# Edits to a nanobody against an Actinoplanes cupin

An arginine on a loop of the target lay within reach of both CDR2 and CDR3 of the starting nanobody, in a site that also included hydrophobic strand residues and a pair of loop histidines. The target was a quercetin dioxygenase-like cupin family protein from Actinoplanes. All structures and binding outcomes described here were computed predictions, not measurements.

Target sequence: MEIVRPEPETLRQISHHGSVGLTAQALLRTGSVAMTVLRVAPGGEIGDHPALRDQTLLITEGAGQVRSGDGPWHDVIAGDAVRWAAGESHTTRSAPGLTAVAVEVA

Starting nanobody: QWQLVESGGGLVQAGGSLRLSCTASGFTASDYNIGWYRQTAGNEREWVAFITDDGRTFYADSVKGRFTISRDNAKNTVYLQMNSLKPEDTAVYYCAAVGFFGWDEWHWGQGTPVTVSS

Predicted structure:
């Protein structure tokens, strides 16, 4: 048994794609699956970028908005999952802040 | 040590073509997803094109049909063929390598400037 604890001091800051207030920490990395904890600070954003694999974003805390490409924004809350296809460009933002787990499958 | 070096930037007239190169050293480029980004003054870097480790390609809407990303594994190099260039394509172009998954650690090149004159 291994407990993985994503402590604030071990999180990586992510500024790619114009992201603001975004940190990441790996939970699981295998040859076929990755799980990454993403934290968006209040007023923060995961900037527009392509999904390199089919991706599921599970919102675990907080609330925010997501969109595909330059389409309309959609509200999301804790418990929601967002699915993007490989190659789909997408953006996430959060006024109150959110925590999510990104799951990518090869 | 891992390095990415961009080359092939320069001045070109609108409607022209240019080929950018991104050569990897210290690692095998075909084990990574490699992307091209561009940055205009005062703006954040924006993604342009990606080639995945298994050879799939993705393009930003603003460049679809004009730009082609490709890889030459023998030269450990990724190319961006830019055709039908427009003044709004003027930017510093960066290549980046990311591991198998999109939230892995990212490695960036130094950038190569491209100017498209009207």

Residues are numbered sequentially along each chain, not by an antibody scheme. Each step edited the binder and was compared with the incumbent, the best design up to that point.

Step 1. T57L replaced Thr57 in CDR2, which had no consistent contact with the target. Predicted affinity showed no real departure from the incumbent. Leucine also stayed clear of the target, which probably explains the indifference.

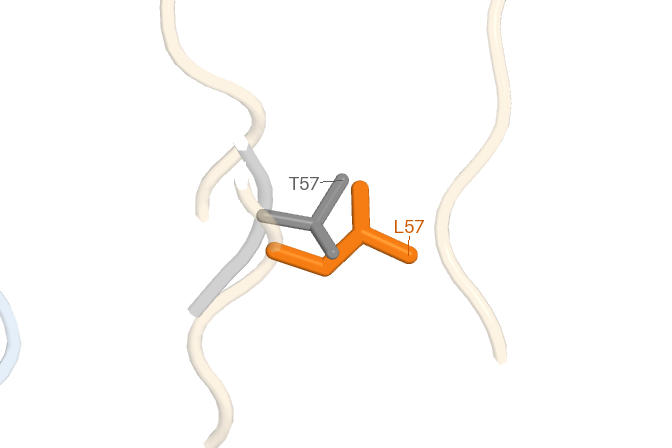
T57L, with no target residue near enough to draw; close-ups show the old side chain in gray, the new one in orange and target residues in blue. Throughout, dashed lines are the polar contacts of just the one model drawn; some don't hold up in repeat predictions, and the text doesn't count them.

Step 2. D104W put tryptophan in place of CDR3 Asp104, which formed a salt bridge with target Arg29. With this edit applied, predicted binding was reduced. The variant could not be placed reliably on the target, so loss of the charge pair was only a tentative explanation.

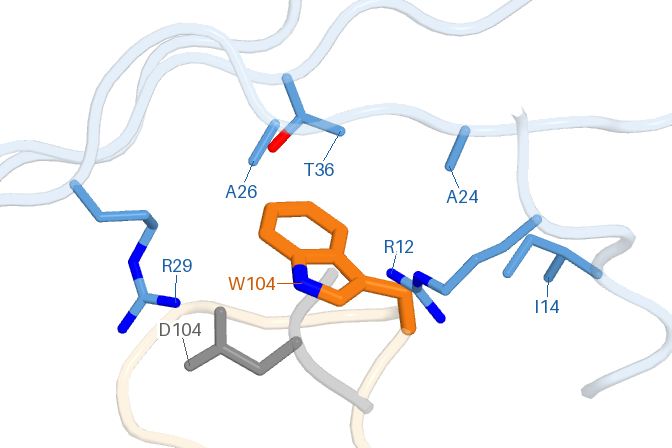
D104W laid onto the earlier design's pose, with target Arg12, Ile14, Ala24, Ala26, Arg29 and Thr36.

Step 3. G102V added a side chain to CDR3 Gly102, whose backbone hydrogen-bonded to target Glu104. The edit was judged a non-event for modelled binding. Valine rested against target His49 and Leu52, but the backbone bond disappeared, as did a hydrogen bond from binder Tyr37 to target His17. New packing may have offset these losses.

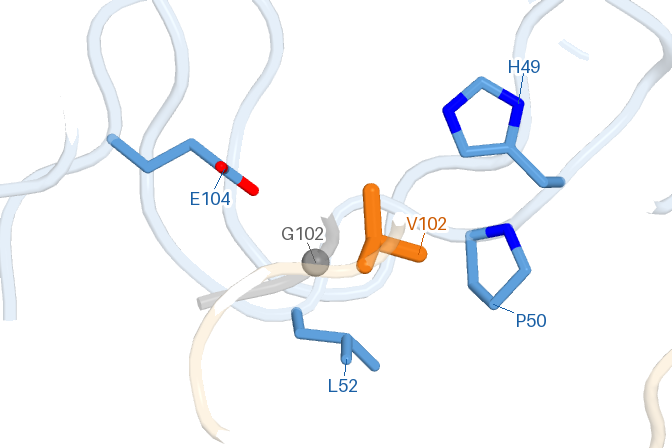
G102V with target His49, Pro50, Leu52 and Glu104.

Step 4. F100R changed CDR3 Phe100, which lay against target Arg53 and Ala106 and made a backbone hydrogen bond to that arginine. Predicted affinity showed a large improvement, and the variant became the incumbent. Arg100 kept the backbone bond and the Ala106 contact, and hydrogen-bonded to the backbone of target Gly31. Elsewhere, binder Asp54 gained a salt bridge with target Arg53, and binder Trp47 engaged target His49 and Ser89. A long hydrogen-bond donor probably suited these target loops better than a nonpolar ring, despite the like charge of Arg53 nearby.

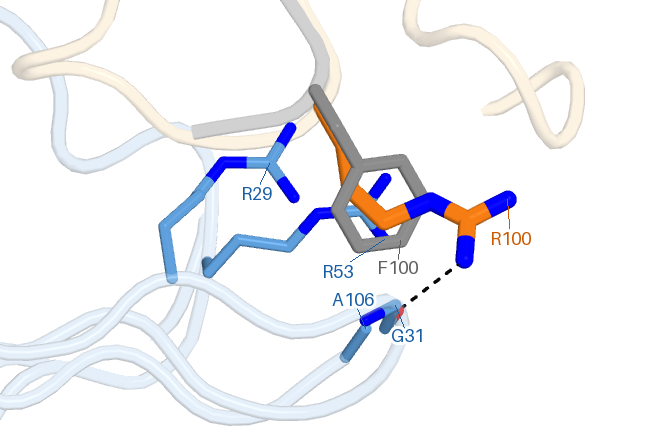
F100R with target Arg29, Gly31, Arg53 and Ala106.

Step 5. D104W, now alongside binder Arg100, again removed the aspartate paired with target Arg29. With tryptophan in place, binding was predicted to weaken. The ring spread over target Arg12, Ala24, Gln25, Ala26, Arg29 and Thr36, while binder Arg100 lost its backbone bond to target Arg53. The broader contact apparently did not repay the lost salt bridge.

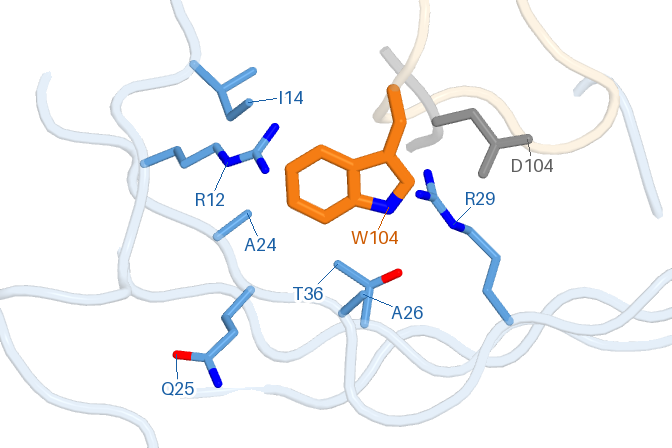
D104W with target Arg12, Ile14, Ala24, Gln25, Ala26, Arg29 and Thr36.

Step 6. F101W enlarged CDR3 Phe101, which nestled among target Arg29, Ser32, Val33, Ala34, Arg53, Glu104, Val105 and Ala106. The edit appeared neutral for predicted binding and was not kept. Tryptophan touched the same residues, suggesting that either aromatic ring could cover this patch.

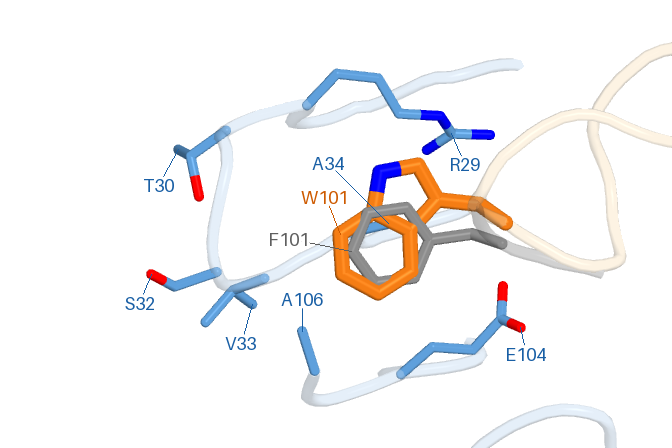
F101W with target Arg29, Thr30, Ser32, Val33, Ala34, Glu104 and Ala106.

Step 7. D104N converted binder Asp104, the charged partner of target Arg29, to its neutral amide. Computed affinity declined from that of the incumbent. Asparagine still hydrogen-bonded to Arg29 but could not form a salt bridge. Because the shape hardly changed, this pointed to charge as the useful property.

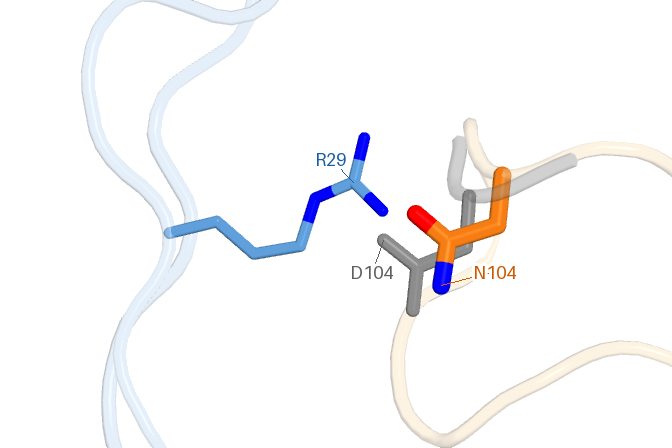
D104N with target Arg29.

Step 8. F101D put a carboxylate in place of the CDR3 ring that covered target Val33, Ala34 and their neighbours. With this edit applied, modelled binding was greatly reduced. Aspartate formed a salt bridge with target Arg29 but gave up the ring's broad packing. That loss, perhaps compounded by negative charge near target Glu104, likely outweighed the new pairing.

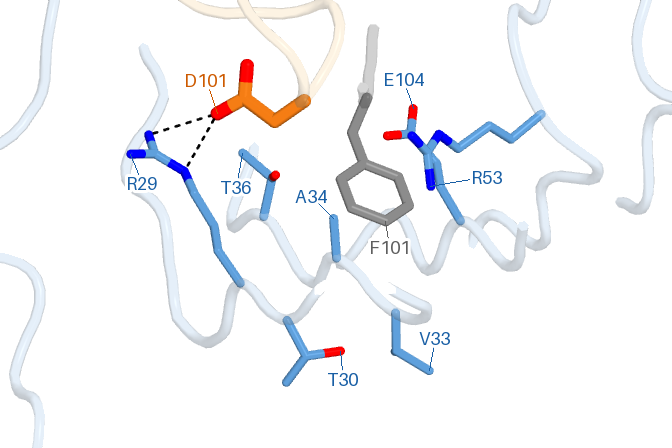
F101D with target Arg29, Thr30, Val33, Ala34, Thr36, Arg53 and Glu104.

Step 9. D104A trimmed away the CDR3 carboxylate that bridged to target Arg29. The edit amounted to a loss for predicted binding. Alanine only grazed Arg29, again consistent with a need for negative charge here.

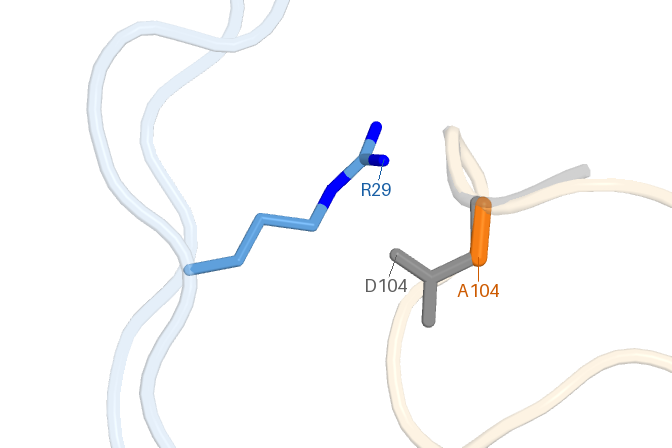
D104A with target Arg29.

Step 10. N33D introduced a charge at CDR1 Asn33, which leaned on target Leu52. Predicted affinity fell far below that of the incumbent. Aspartate kept that contact and formed a salt bridge with target Arg53, while binder Asp54 lost its own bridge to the same arginine. The binder's acids may have competed for one partner, although the contacts did not explain so large a drop.

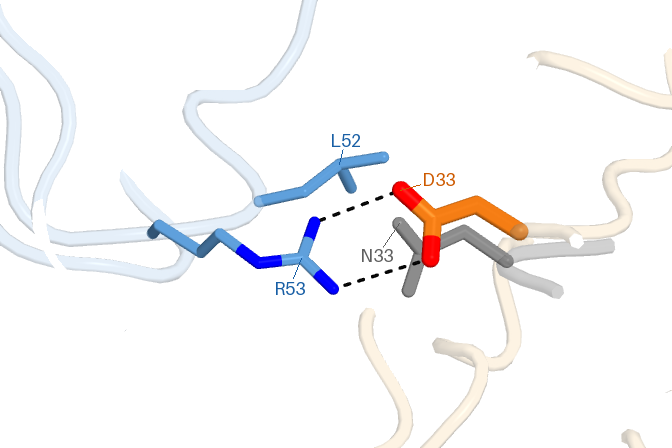
N33D with target Leu52 and Arg53.

Step 11. D104Y substituted tyrosine for the CDR3 aspartate paired with target Arg29. With tyrosine there, expected binding was reduced. It covered the same target residues as tryptophan had and hydrogen-bonded to the backbone of target Gln25 and Ala26. These additions seemingly could not replace the charge pair, and binder Asp54 and Arg100 also lost their bonds to target Arg53.

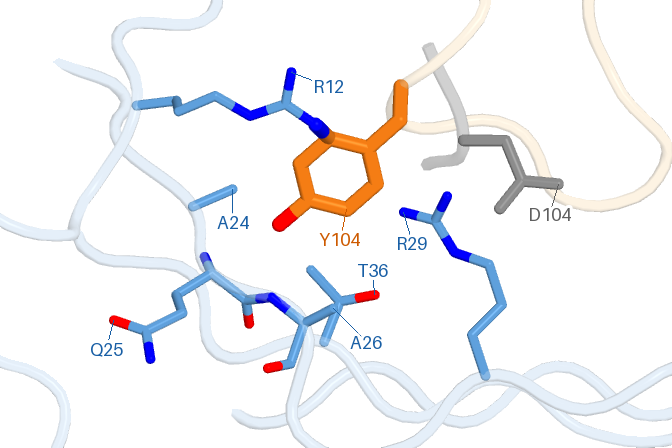
D104Y with target Arg12, Ala24, Gln25, Ala26, Arg29 and Thr36.

Step 12. N33S shortened CDR1 Asn33, which touched target Leu52. The edit made little difference to modelled binding, and the incumbent stood. Serine only brushed Leu52, suggesting that close packing here was dispensable and that the earlier aspartate had been penalized for its charge.

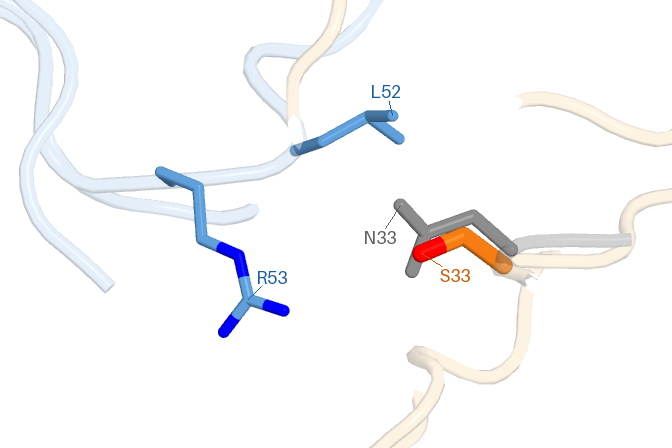
N33S with target Leu52 and Arg53.

Step 13. I34V shortened CDR1 Ile34, which had no persistent target contact. Computed affinity stayed about level with the incumbent, which was retained. Valine likewise found no partner, as might be expected of a conservative edit outside the contact surface.

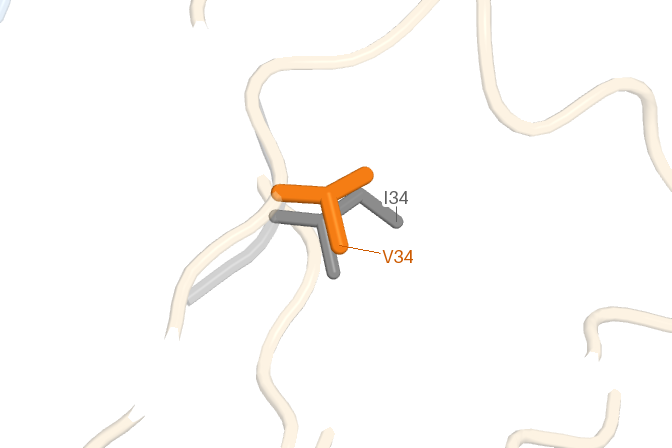
I34V, with no target residue near enough to draw.

Step 14. T52L replaced CDR2 Thr52, which only just reached target Leu52. With this edit applied, predicted binding was enhanced, and the variant became the incumbent. The binder's new leucine packed against the target's leucine, with no contact changes elsewhere. A longer, nonpolar side chain probably filled the space that threonine had left.

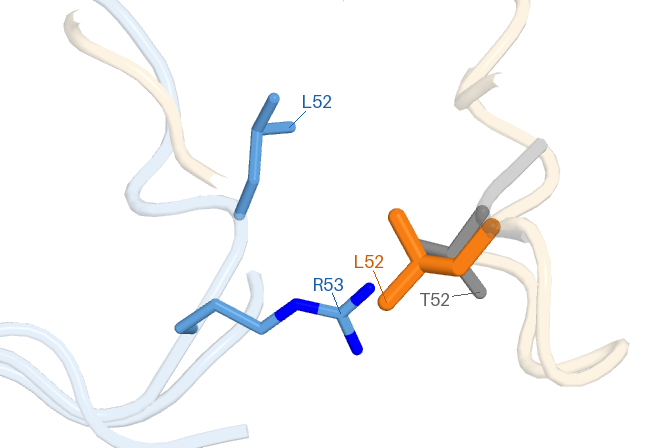
T52L with target Leu52 and Arg53.

Step 15. F101S removed the CDR3 ring from the patch around target Val33 and Ala34. The edit registered as a loss for computed binding. Serine touched target Arg29 and hydrogen-bonded to target Glu104. Binder Arg100 gained bonds to the backbone of target Thr30 and Ser32 but lost its bond to target Arg53. As with aspartate, polar contacts seemed a poor substitute for aromatic packing.

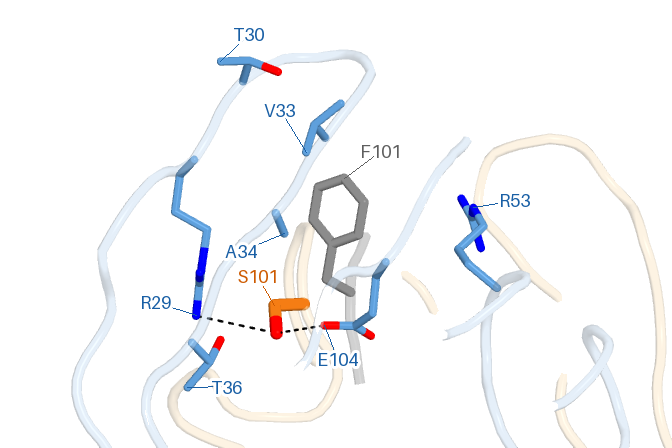
F101S with target Arg29, Thr30, Val33, Ala34, Thr36, Arg53 and Glu104.

Step 16. W106Y changed CDR3 Trp106, which lay against target His16, His17 and Leu52. Predicted affinity improved over the incumbent, and the edit was kept. Tyrosine stayed on the histidines but no longer reached target Leu52. The smaller ring may have fitted more comfortably, though the contacts alone did not explain the gain.

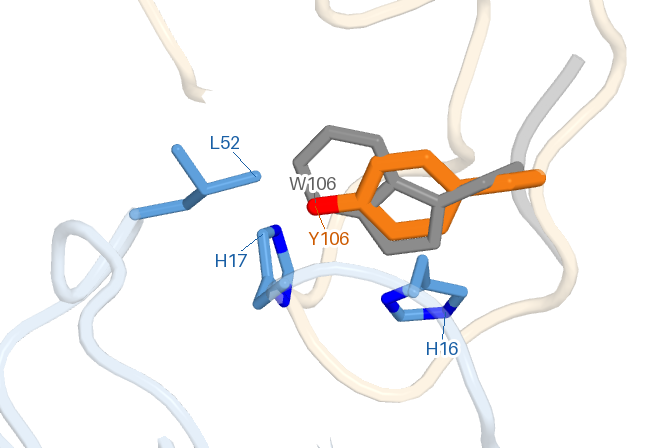
W106Y with target His16, His17 and Leu52.

The best design overall combined F100R, T52L and W106Y. It was predicted to bind far better than the starting nanobody, and its interface was modelled with confidence.

Final nanobody: QWQLVESGGGLVQAGGSLRLSCTASGFTASDYNIGWYRQTAGNEREWVAFILDDGRTFYADSVKGRFTISRDNAKNTVYLQMNSLKPEDTAVYYCAAVGRFGWDEYHWGQGTPVTVSS

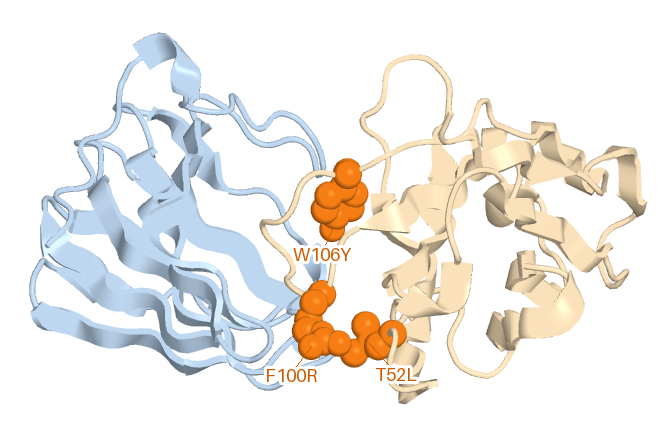
The whole final complex, with the target in pale blue, the binder in pale orange and the side chains changed by F100R, T52L and W106Y as orange spheres.

The predictions favored a binder centred on CDR3, with arginine at position 100 to reach the target backbone at Gly31, an aromatic ring at 101 over target Val33 and Ala34, and aspartate at 104 opposite target Arg29. They preferred tyrosine to tryptophan at 106, beside the target's loop histidines, and leucine to threonine at CDR2 position 52, against target Leu52. Other binder residues contributed contacts but were never varied: Trp103 lay against target Leu22, Leu38 and Ile46, Asp53 and Asp54 paired with target Arg53, and Tyr37, Trp47, Phe50 and Phe58 added aromatic packing. The predictions disfavored neutral residues at binder position 104, small polar or acidic ones at 101, and aspartate at 33, even when these brought a new hydrogen bond or salt bridge.